The target was the conjugal transfer protein.

Target sequence: MTIQTLESRIREKIRKSRRMVFLRDDFAALGGYDQVGPVLRQLEAQGRLVRIGKGLYAKARPNRITGKPMIAAPGGFDQAAKEALNRLGVQWEPASAEKAYQAGRTQIPARVVVKVKGRFNRQIAYGKHHLSIERYSS

Starting binder: SQNGEESELERHERREDAAFDAFAARARRLKRQGASDSTMQALLDAVANAYPSSADSFASIMKMVQ

Predicted starting complex, target first:
Amino acid sequence: MTIQTLESRIREKIRKSRRMVFLRDDFAALGGYDQVGPVLRQLEAQGRLVRIGKGLYAKARPNRITGKPMIAAPGGFDQAAKEALNRLGVQWEPASAEKAYQAGRTQIPARVVVKVKGRFNRQIAYGKHHLSIERYSS
Amino acid sequence: SQNGEESELERHERREDAAFDAFAARARRLKRQGASDSTMQALLDAVANAYPSSADSFASIMKMVQ
Repeated sequence: MTIQTLESRIREKIRKSRRMVFLRDDFAALGGYDQVGPVLRQLEAQGRLVRIGKGLYAKARPNRITGKPMIAAPGGFDQAAKEALNRLGVQWEPASAEKAYQAGRTQIPARVVVKVKGRFNRQIAYGKHHLSIERYSS
Repeated sequence: SQNGEESELERHERREDAAFDAFAARARRLKRQGASDSTMQALLDAVANAYPSSADSFASIMKMVQ
């Protein structure tokens, strides 16, 4: 039997999870607030996570070109941003440009854009990628 | 079945790395052979669609090849 550190327990929970995006509270059963935060920052420093917003971390791995961390989710930033909205309990739908692209009518959108019900003020971004909100038309 | 078992994500990452290596080699070969811009773009589009998380990396390699 090997005594596991808090970092090891958190790392293993991340590895086993199908989620690509995590909140600090996802680890509350493993350690207290003051213990979990430093571990998440350590995992970020190691390139195992990237911070994509306040209290939002995405699985990461090294970019083979730059050596800098990149989002590991197979769908990239688009997948991570949408998963973050789901984790935050935000109701959203594809933006008009994405719907048109999915129907074969336009080119791939240049950035991740969604329509959100209600107010949403949080920044979700990594590197050059950002989540943008399209307003509903009346 | 315990420690050391590769996750689905790790398996995807290995496939992605292999695709990156193959892309880099093929792009360099096609450029040396004088392939058209449309041929090079089609190659980039195919791998970027298959591996969206690495799309920026594929694009960076293509830029360096050209």

All structures and binding outcomes here were computed predictions, not experimental measurements.

The first candidate, D56G, removed a binder aspartate on helix 3 that formed a salt bridge with target K128 and a hydrogen bond with target H129. Predicted binding showed no real change from the starting design, which remained the current lead. Glycine made no steady contact, and binder D17 lost its backbone hydrogen bond to target R64, so these polar interactions seemed dispensable.

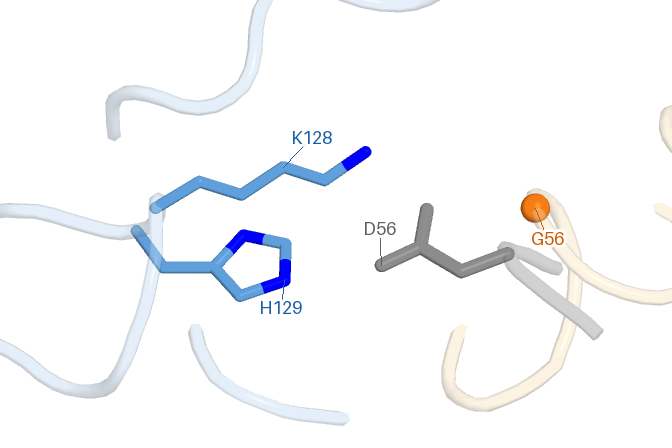
D56G beside target K128 and H129, with the old side chain gray, the new residue orange and target residues blue. Dashes in these pictures mark polar contacts in a single prediction; the text follows the consensus of the predictions, so the two can differ.

D56I replaced the same aspartate, the partner of target K128 and H129, with isoleucine. Modelled target engagement was reduced relative to the current lead. The binder could not be placed reliably, leaving no contacts to interpret. Since glycine had been tolerated, the likely trouble was adding a branched hydrophobic group beside polar residues, more than losing the acid.

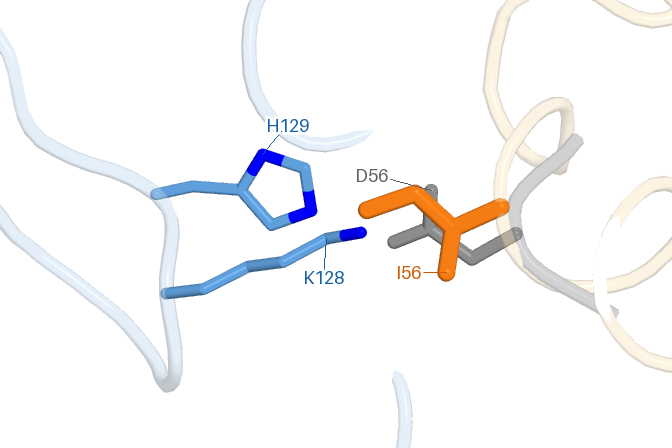
D56I overlaid on the earlier design's pose, near target K128 and H129.

F20L changed a helix 1 phenylalanine that rested against target R64 and I65. In the prediction, this variant performed far better than the current lead and replaced it. Leucine had no steady target contact, so the contacts did not explain the gain. Possibly the rigid ring had crowded that target loop, and a smaller side chain let the helix settle more comfortably.

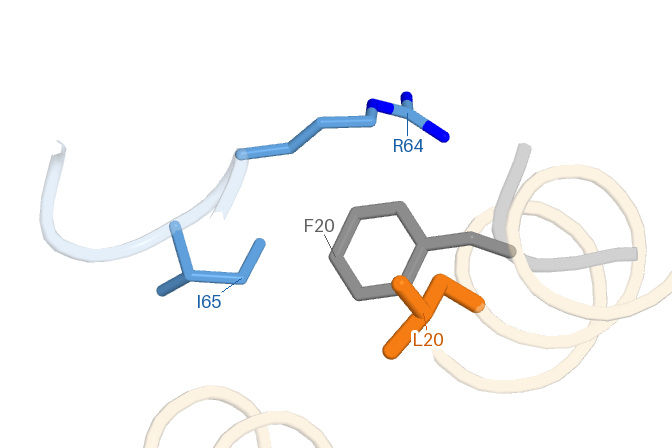
F20L with target R64 and I65.

S53A, made on the F20L background, removed the hydroxyl from a helix 3 serine that lay against target P74 and shared a backbone-to-backbone hydrogen bond with it. According to the prediction, the variant bound better than the current lead, and the mutation was kept. Alanine only brushed target M70, I71 and A73 through G76, while binder S57 gained packing against target I65. A methyl group plausibly suited this largely nonpolar stretch better than a hydroxyl, and alanine also favors a helix.

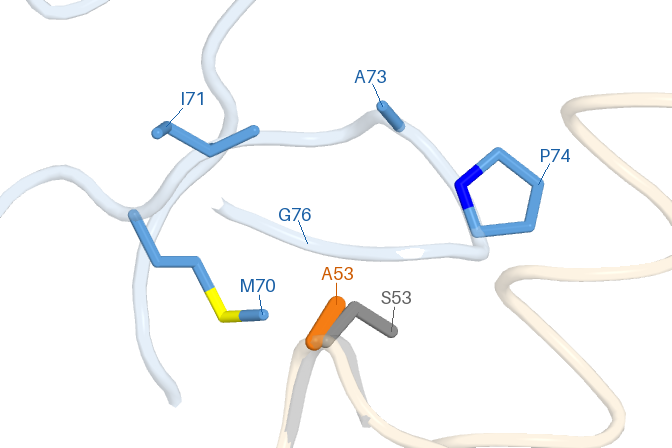
S53A among target M70, I71, A73, P74 and G76.

L9I/D17F changed two helix 1 residues. Binder L9 sat against target M20 and P74, while D17 formed a salt bridge with target R61 and met target R64 through packing and a backbone hydrogen bond. The computed result was a large regression from the current lead. Isoleucine kept leucine's partners, but phenylalanine only grazed R64. Losing an acid beside the arginines was a likely cause, although neither mutation was tested alone.

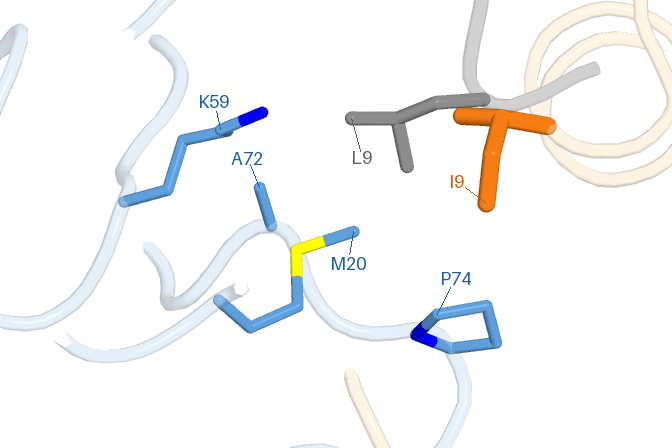
The L9I part of L9I/D17F, with target M20, K59, A72 and P74.

A48S/S57N paired a mutation on helix 2, where A48 had no steady target contact, with one on helix 3, where S57 hydrogen bonded to target N63 and leaned on target I65. Predicted engagement improved relative to the current lead, and both were carried forward alongside F20L and S53A.

Binder S48 still had no steady partner, while N57 made a backbone hydrogen bond with target N63 and packed against target M70. The pose shifted, bringing binder L20 onto target M70 and binder D21 against target R64, and giving binder E13 a backbone hydrogen bond with target R61. Losses included the salt bridge from binder D56 to target K128. The longer amide may have helped reseat the binder, but the credit belonged to the pair.

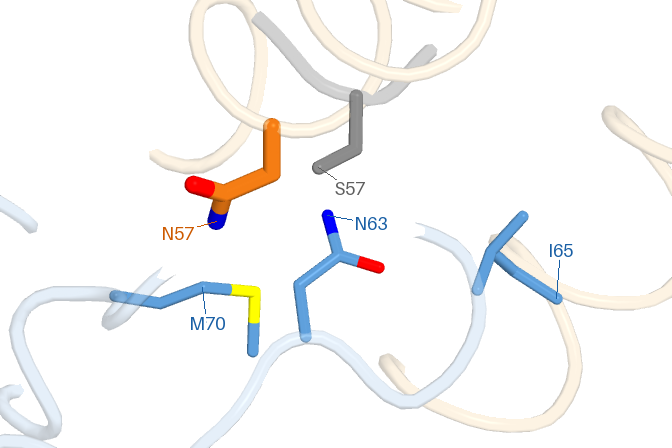
The S57N part of A48S/S57N, with target N63, I65 and M70.

I61E put a charge on helix 3 where isoleucine had packed against target I65. This variant was predicted to perform on par with the current lead and was not kept. Glutamate only skimmed I65, but the pose adjusted and binder L20 moved from target M70 to I65, which may have compensated.

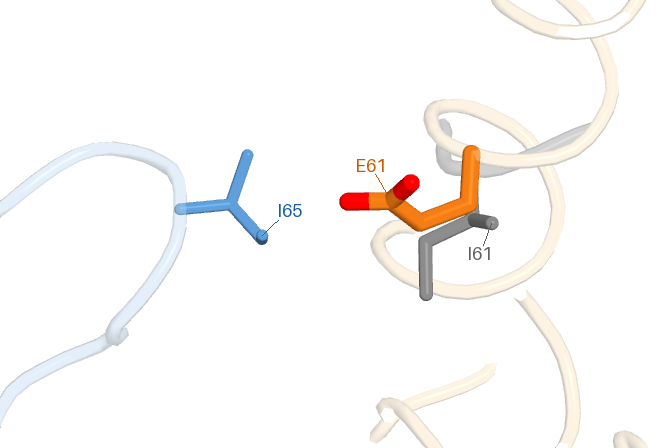
I61E near target I65, with the old binder overlaid on the new pose.

A55F/I61G enlarged a helix 3 alanine that lightly touched target I108 and removed the isoleucine side chain resting on target I65. According to the prediction, it bound far worse than the current lead. In the shifted pose, phenylalanine found no steady partner and glycine scarcely reached target I65 and T66. Glycine may have weakened the helix, or the ring may have fitted poorly, and the pairing left both possibilities open.

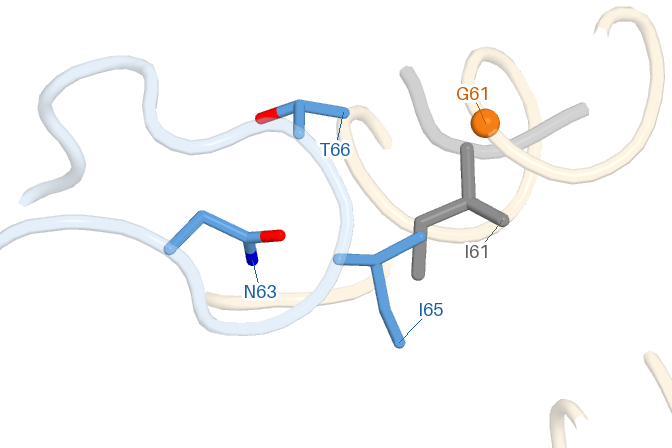
The I61G part of A55F/I61G, with target N63, I65 and T66.

E13I/M64L altered helices 1 and 3. Binder E13 had packing and a backbone hydrogen bond with target R61, and binder M64 lay against target I65 and T66. The prediction showed essentially no change from the current lead, which stayed. Isoleucine still packed against R61, whereas leucine had no lasting contact. Gains in the shifted pose, including a hydrogen bond from binder N49 to target Y101, may have offset the losses.

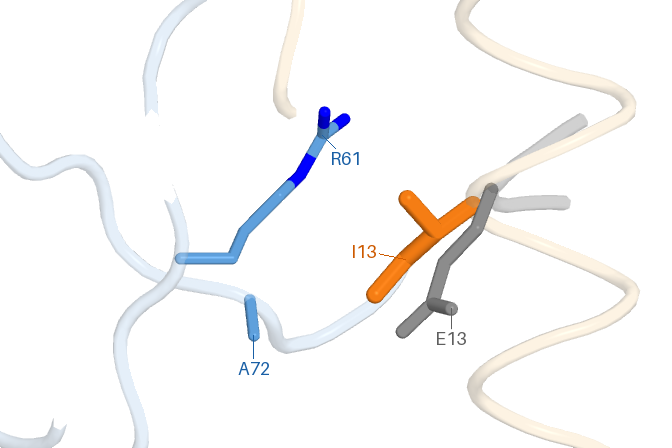
The E13I part of E13I/M64L, with target R61 and A72.

D17Q neutralized the helix 1 aspartate, which in the current lead formed salt bridges with both target R61 and R64. Computed engagement was reduced. Glutamine kept only a glancing contact with R64, and the binder shifted. The likely reason was that a neutral amide could not replace a carboxylate between positively charged arginines.

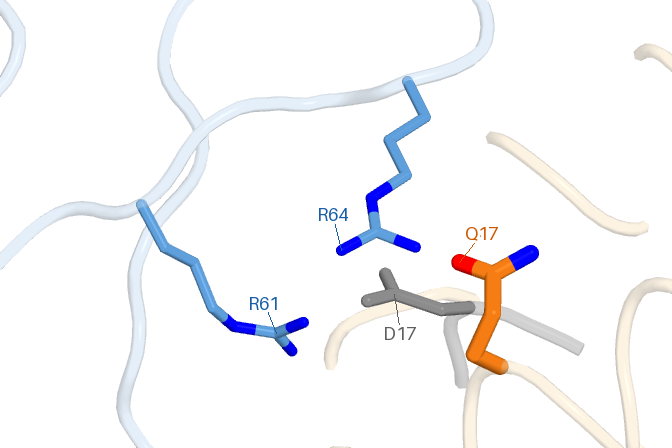
D17Q with target R61 and R64.

E13V placed a small branched side chain where the helix 1 glutamate met target R61. In the model, it performed about as well as the current lead and was not adopted. Valine preserved the packing without the backbone hydrogen bond, and binder D56 regained its salt bridge with target K128 as the pose moved. Position 13 apparently did not need a negative charge.

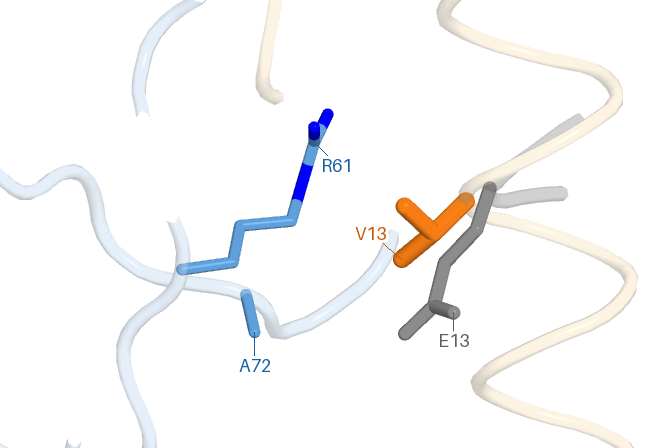
E13V with target R61 and A72.

L9I/D17E combined two conservative helix 1 mutations, at the leucine touching target M20 and P74 and the aspartate bridging target R61 and R64. The variant was predicted to bind far worse than the current lead. Both new residues kept those partners, but packing against R64 diminished, and backbone hydrogen bonds disappeared between binder E13 and target R61 and between binder N57 and target N63. Glutamate's extra length may have disturbed the spacing. However, L9I was also present in the earlier steep drop with D17F, so its branching near the backbone was suspect too.

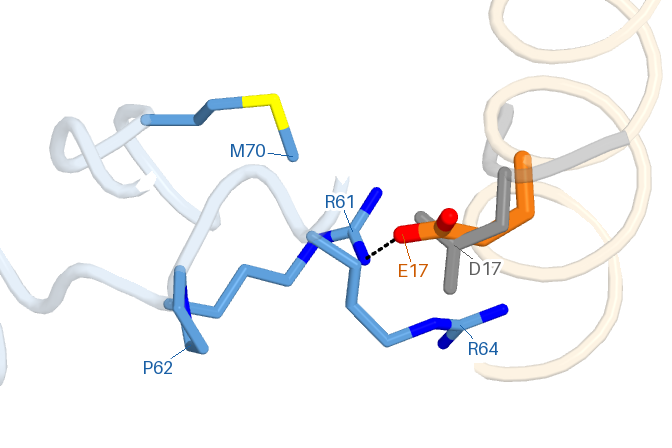
The D17E part of L9I/D17E, with target R61, P62, R64 and M70.

A55N introduced an amide at the helix 3 alanine that grazed target I108. The modelled outcome was no appreciable change, so the current lead stood. Although the pose moved, asparagine touched I108 just as lightly, suggesting an edge position with room for a modest polar group.

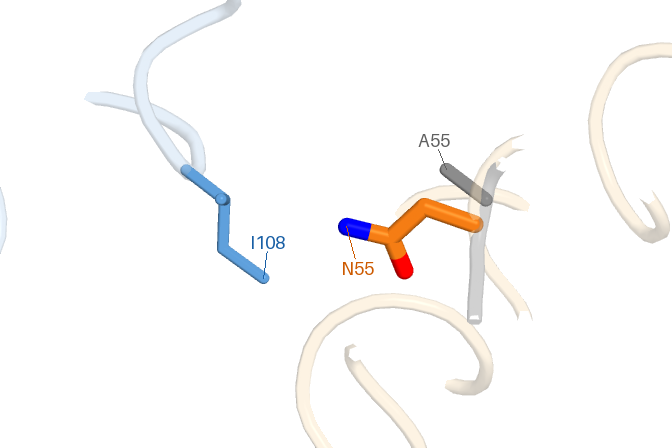
A55N beside target I108.

A53T added a hydroxyl and a methyl group to the helix 3 alanine, which now sat against target G75. Predicted engagement fell sharply relative to the current lead. Threonine packed against target M70 and hydrogen bonded to the backbone of target A73, but the binder shifted and its L20 and D21 lost their packing. Similar losses had been tolerated with E13V, so they were an incomplete explanation. With serine also trailing alanine, this site seemed to prefer a small, nonpolar residue even over one offering a hydrogen bond.

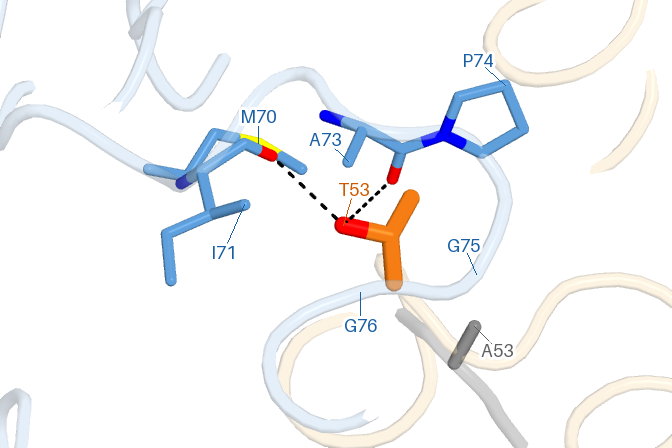
A53T among target M70, I71, A73, P74, G75 and G76.

E13H put an imidazole ring in place of the helix 1 glutamate lying against target R61. According to the prediction, it bound much like the current lead, which was retained. Histidine packed against target R61 and A72 and hydrogen bonded to the A72 backbone. Those additions may have been cancelled by the accompanying shift, which cost binder D17 its salt bridge with target R64.

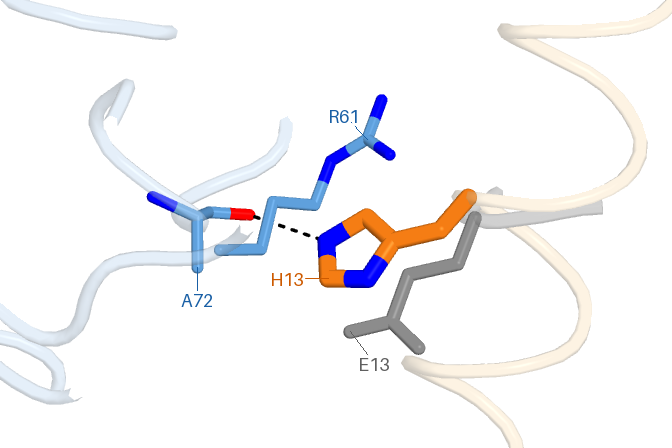
E13H with target R61 and A72.

P52F replaced the proline early in helix 3 that rested on target I108. This was a large predicted regression from the current lead. No trustworthy pose emerged, so contacts could not explain it. Proline may have helped shape the start of the helix, or phenylalanine may simply have been too large.

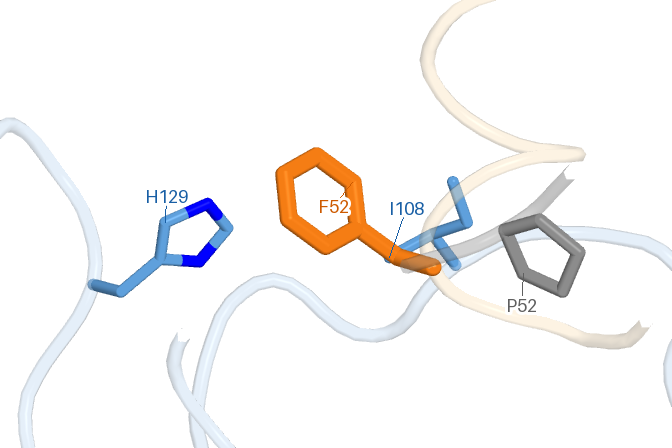
P52F overlaid on the earlier design's pose, near target I108 and H129.

D21S shortened and neutralized a helix 1 aspartate that packed against target R64 and formed a salt bridge with it. Modelled engagement was lower than for the current lead. Serine made no steady contact, and binder A24 came away from target I65 as the pose changed. The acid had probably helped hold this part of the helix against the target loop.

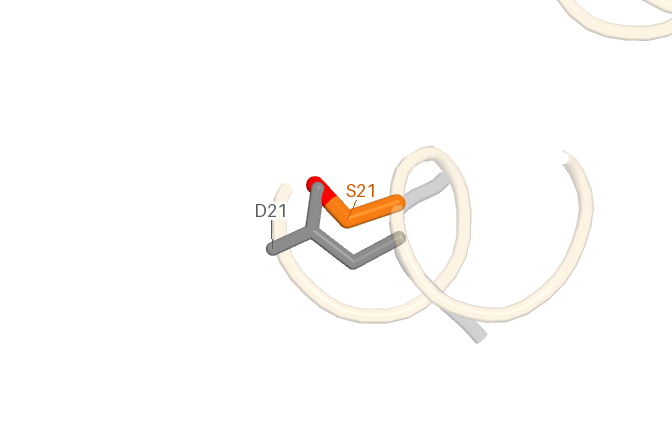
D21S with the old binder overlaid on the new pose and no target residue close enough to draw.

E13K reversed the charge of the helix 1 glutamate beside target R61. In the prediction, this variant performed worse than the current lead. Lysine still packed against R61, but the pose shifted and binder D17 lost its salt bridge to that arginine. Since isoleucine, valine and histidine had been tolerated here, repulsion between positive charges was the likeliest cause.

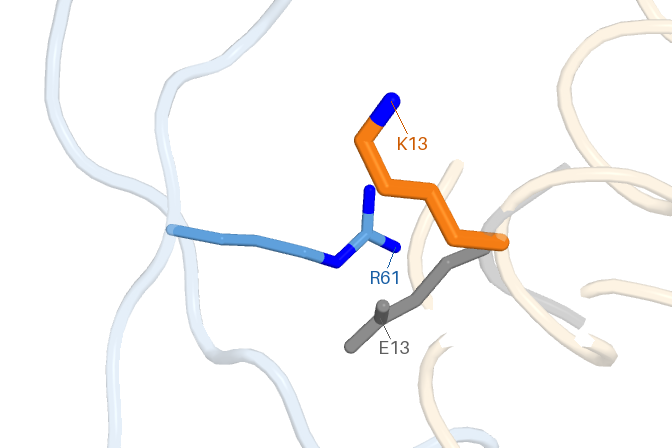
E13K beside target R61.

N49T changed a helix 2 asparagine that packed against target T106. The variant was expected to bind about the same as the current lead and was not kept. Threonine had no steady target contact, suggesting that the original packing contributed little.

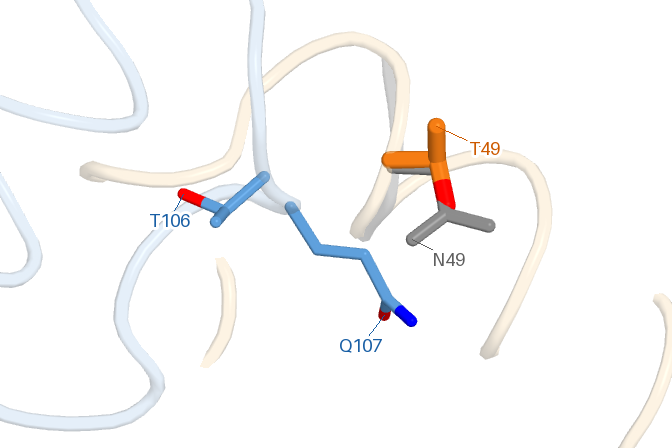
N49T with target T106 and Q107.

The best design overall was F20L/A48S/S53A/S57N, with a confidently modelled interface and far better predicted binding than the start.

Final binder: SQNGEESELERHERREDAALDAFAARARRLKRQGASDSTMQALLDAVSNAYPASADNFASIMKMVQ

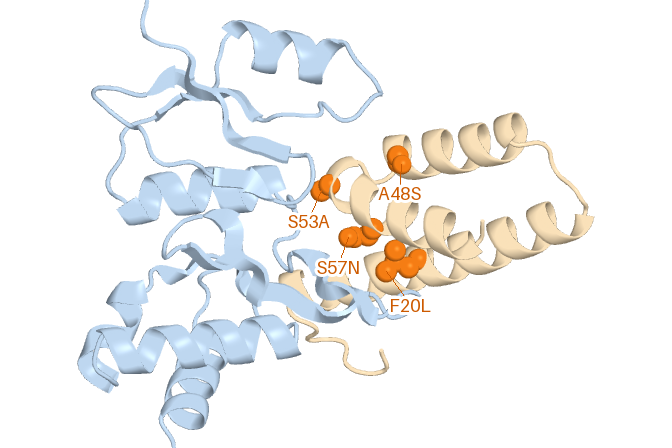
The final complex, with the target pale blue, the binder pale orange and the side chains of F20L/A48S/S53A/S57N as orange spheres.

Taken together, the predictions favored a binder that used helices 1 and 3 to offer acids to the target's arginines and compact side chains to the neighboring nonpolar surface. On helix 1, that meant aspartate at 17 facing target R61 and R64, aspartate at 21 facing R64, and leucine in preference to phenylalanine at 20. Binder E16 also paired with target R61, and binder H12 lay against target P74, though neither was varied. Leucine remained the safer choice at 9, against target M20 and P74.

On helix 3, the predictions favored proline at 52 against target I108 and alanine at 53 against target G75. Asparagine at 57, near target N63 and M70, was favored in combination with serine at 48. Binder positions 13, 49, 55, 56, 61 and 64 each accepted at least one replacement with little predicted effect.

The changes to avoid, by these predictions, were neutralizing 17 or 21, a positive charge at 13, serine or threonine at 53, phenylalanine at 52 and isoleucine at 56. The pairs L9I/D17F, L9I/D17E and A55F/I61G were also strongly disfavored, without any single member being shown responsible.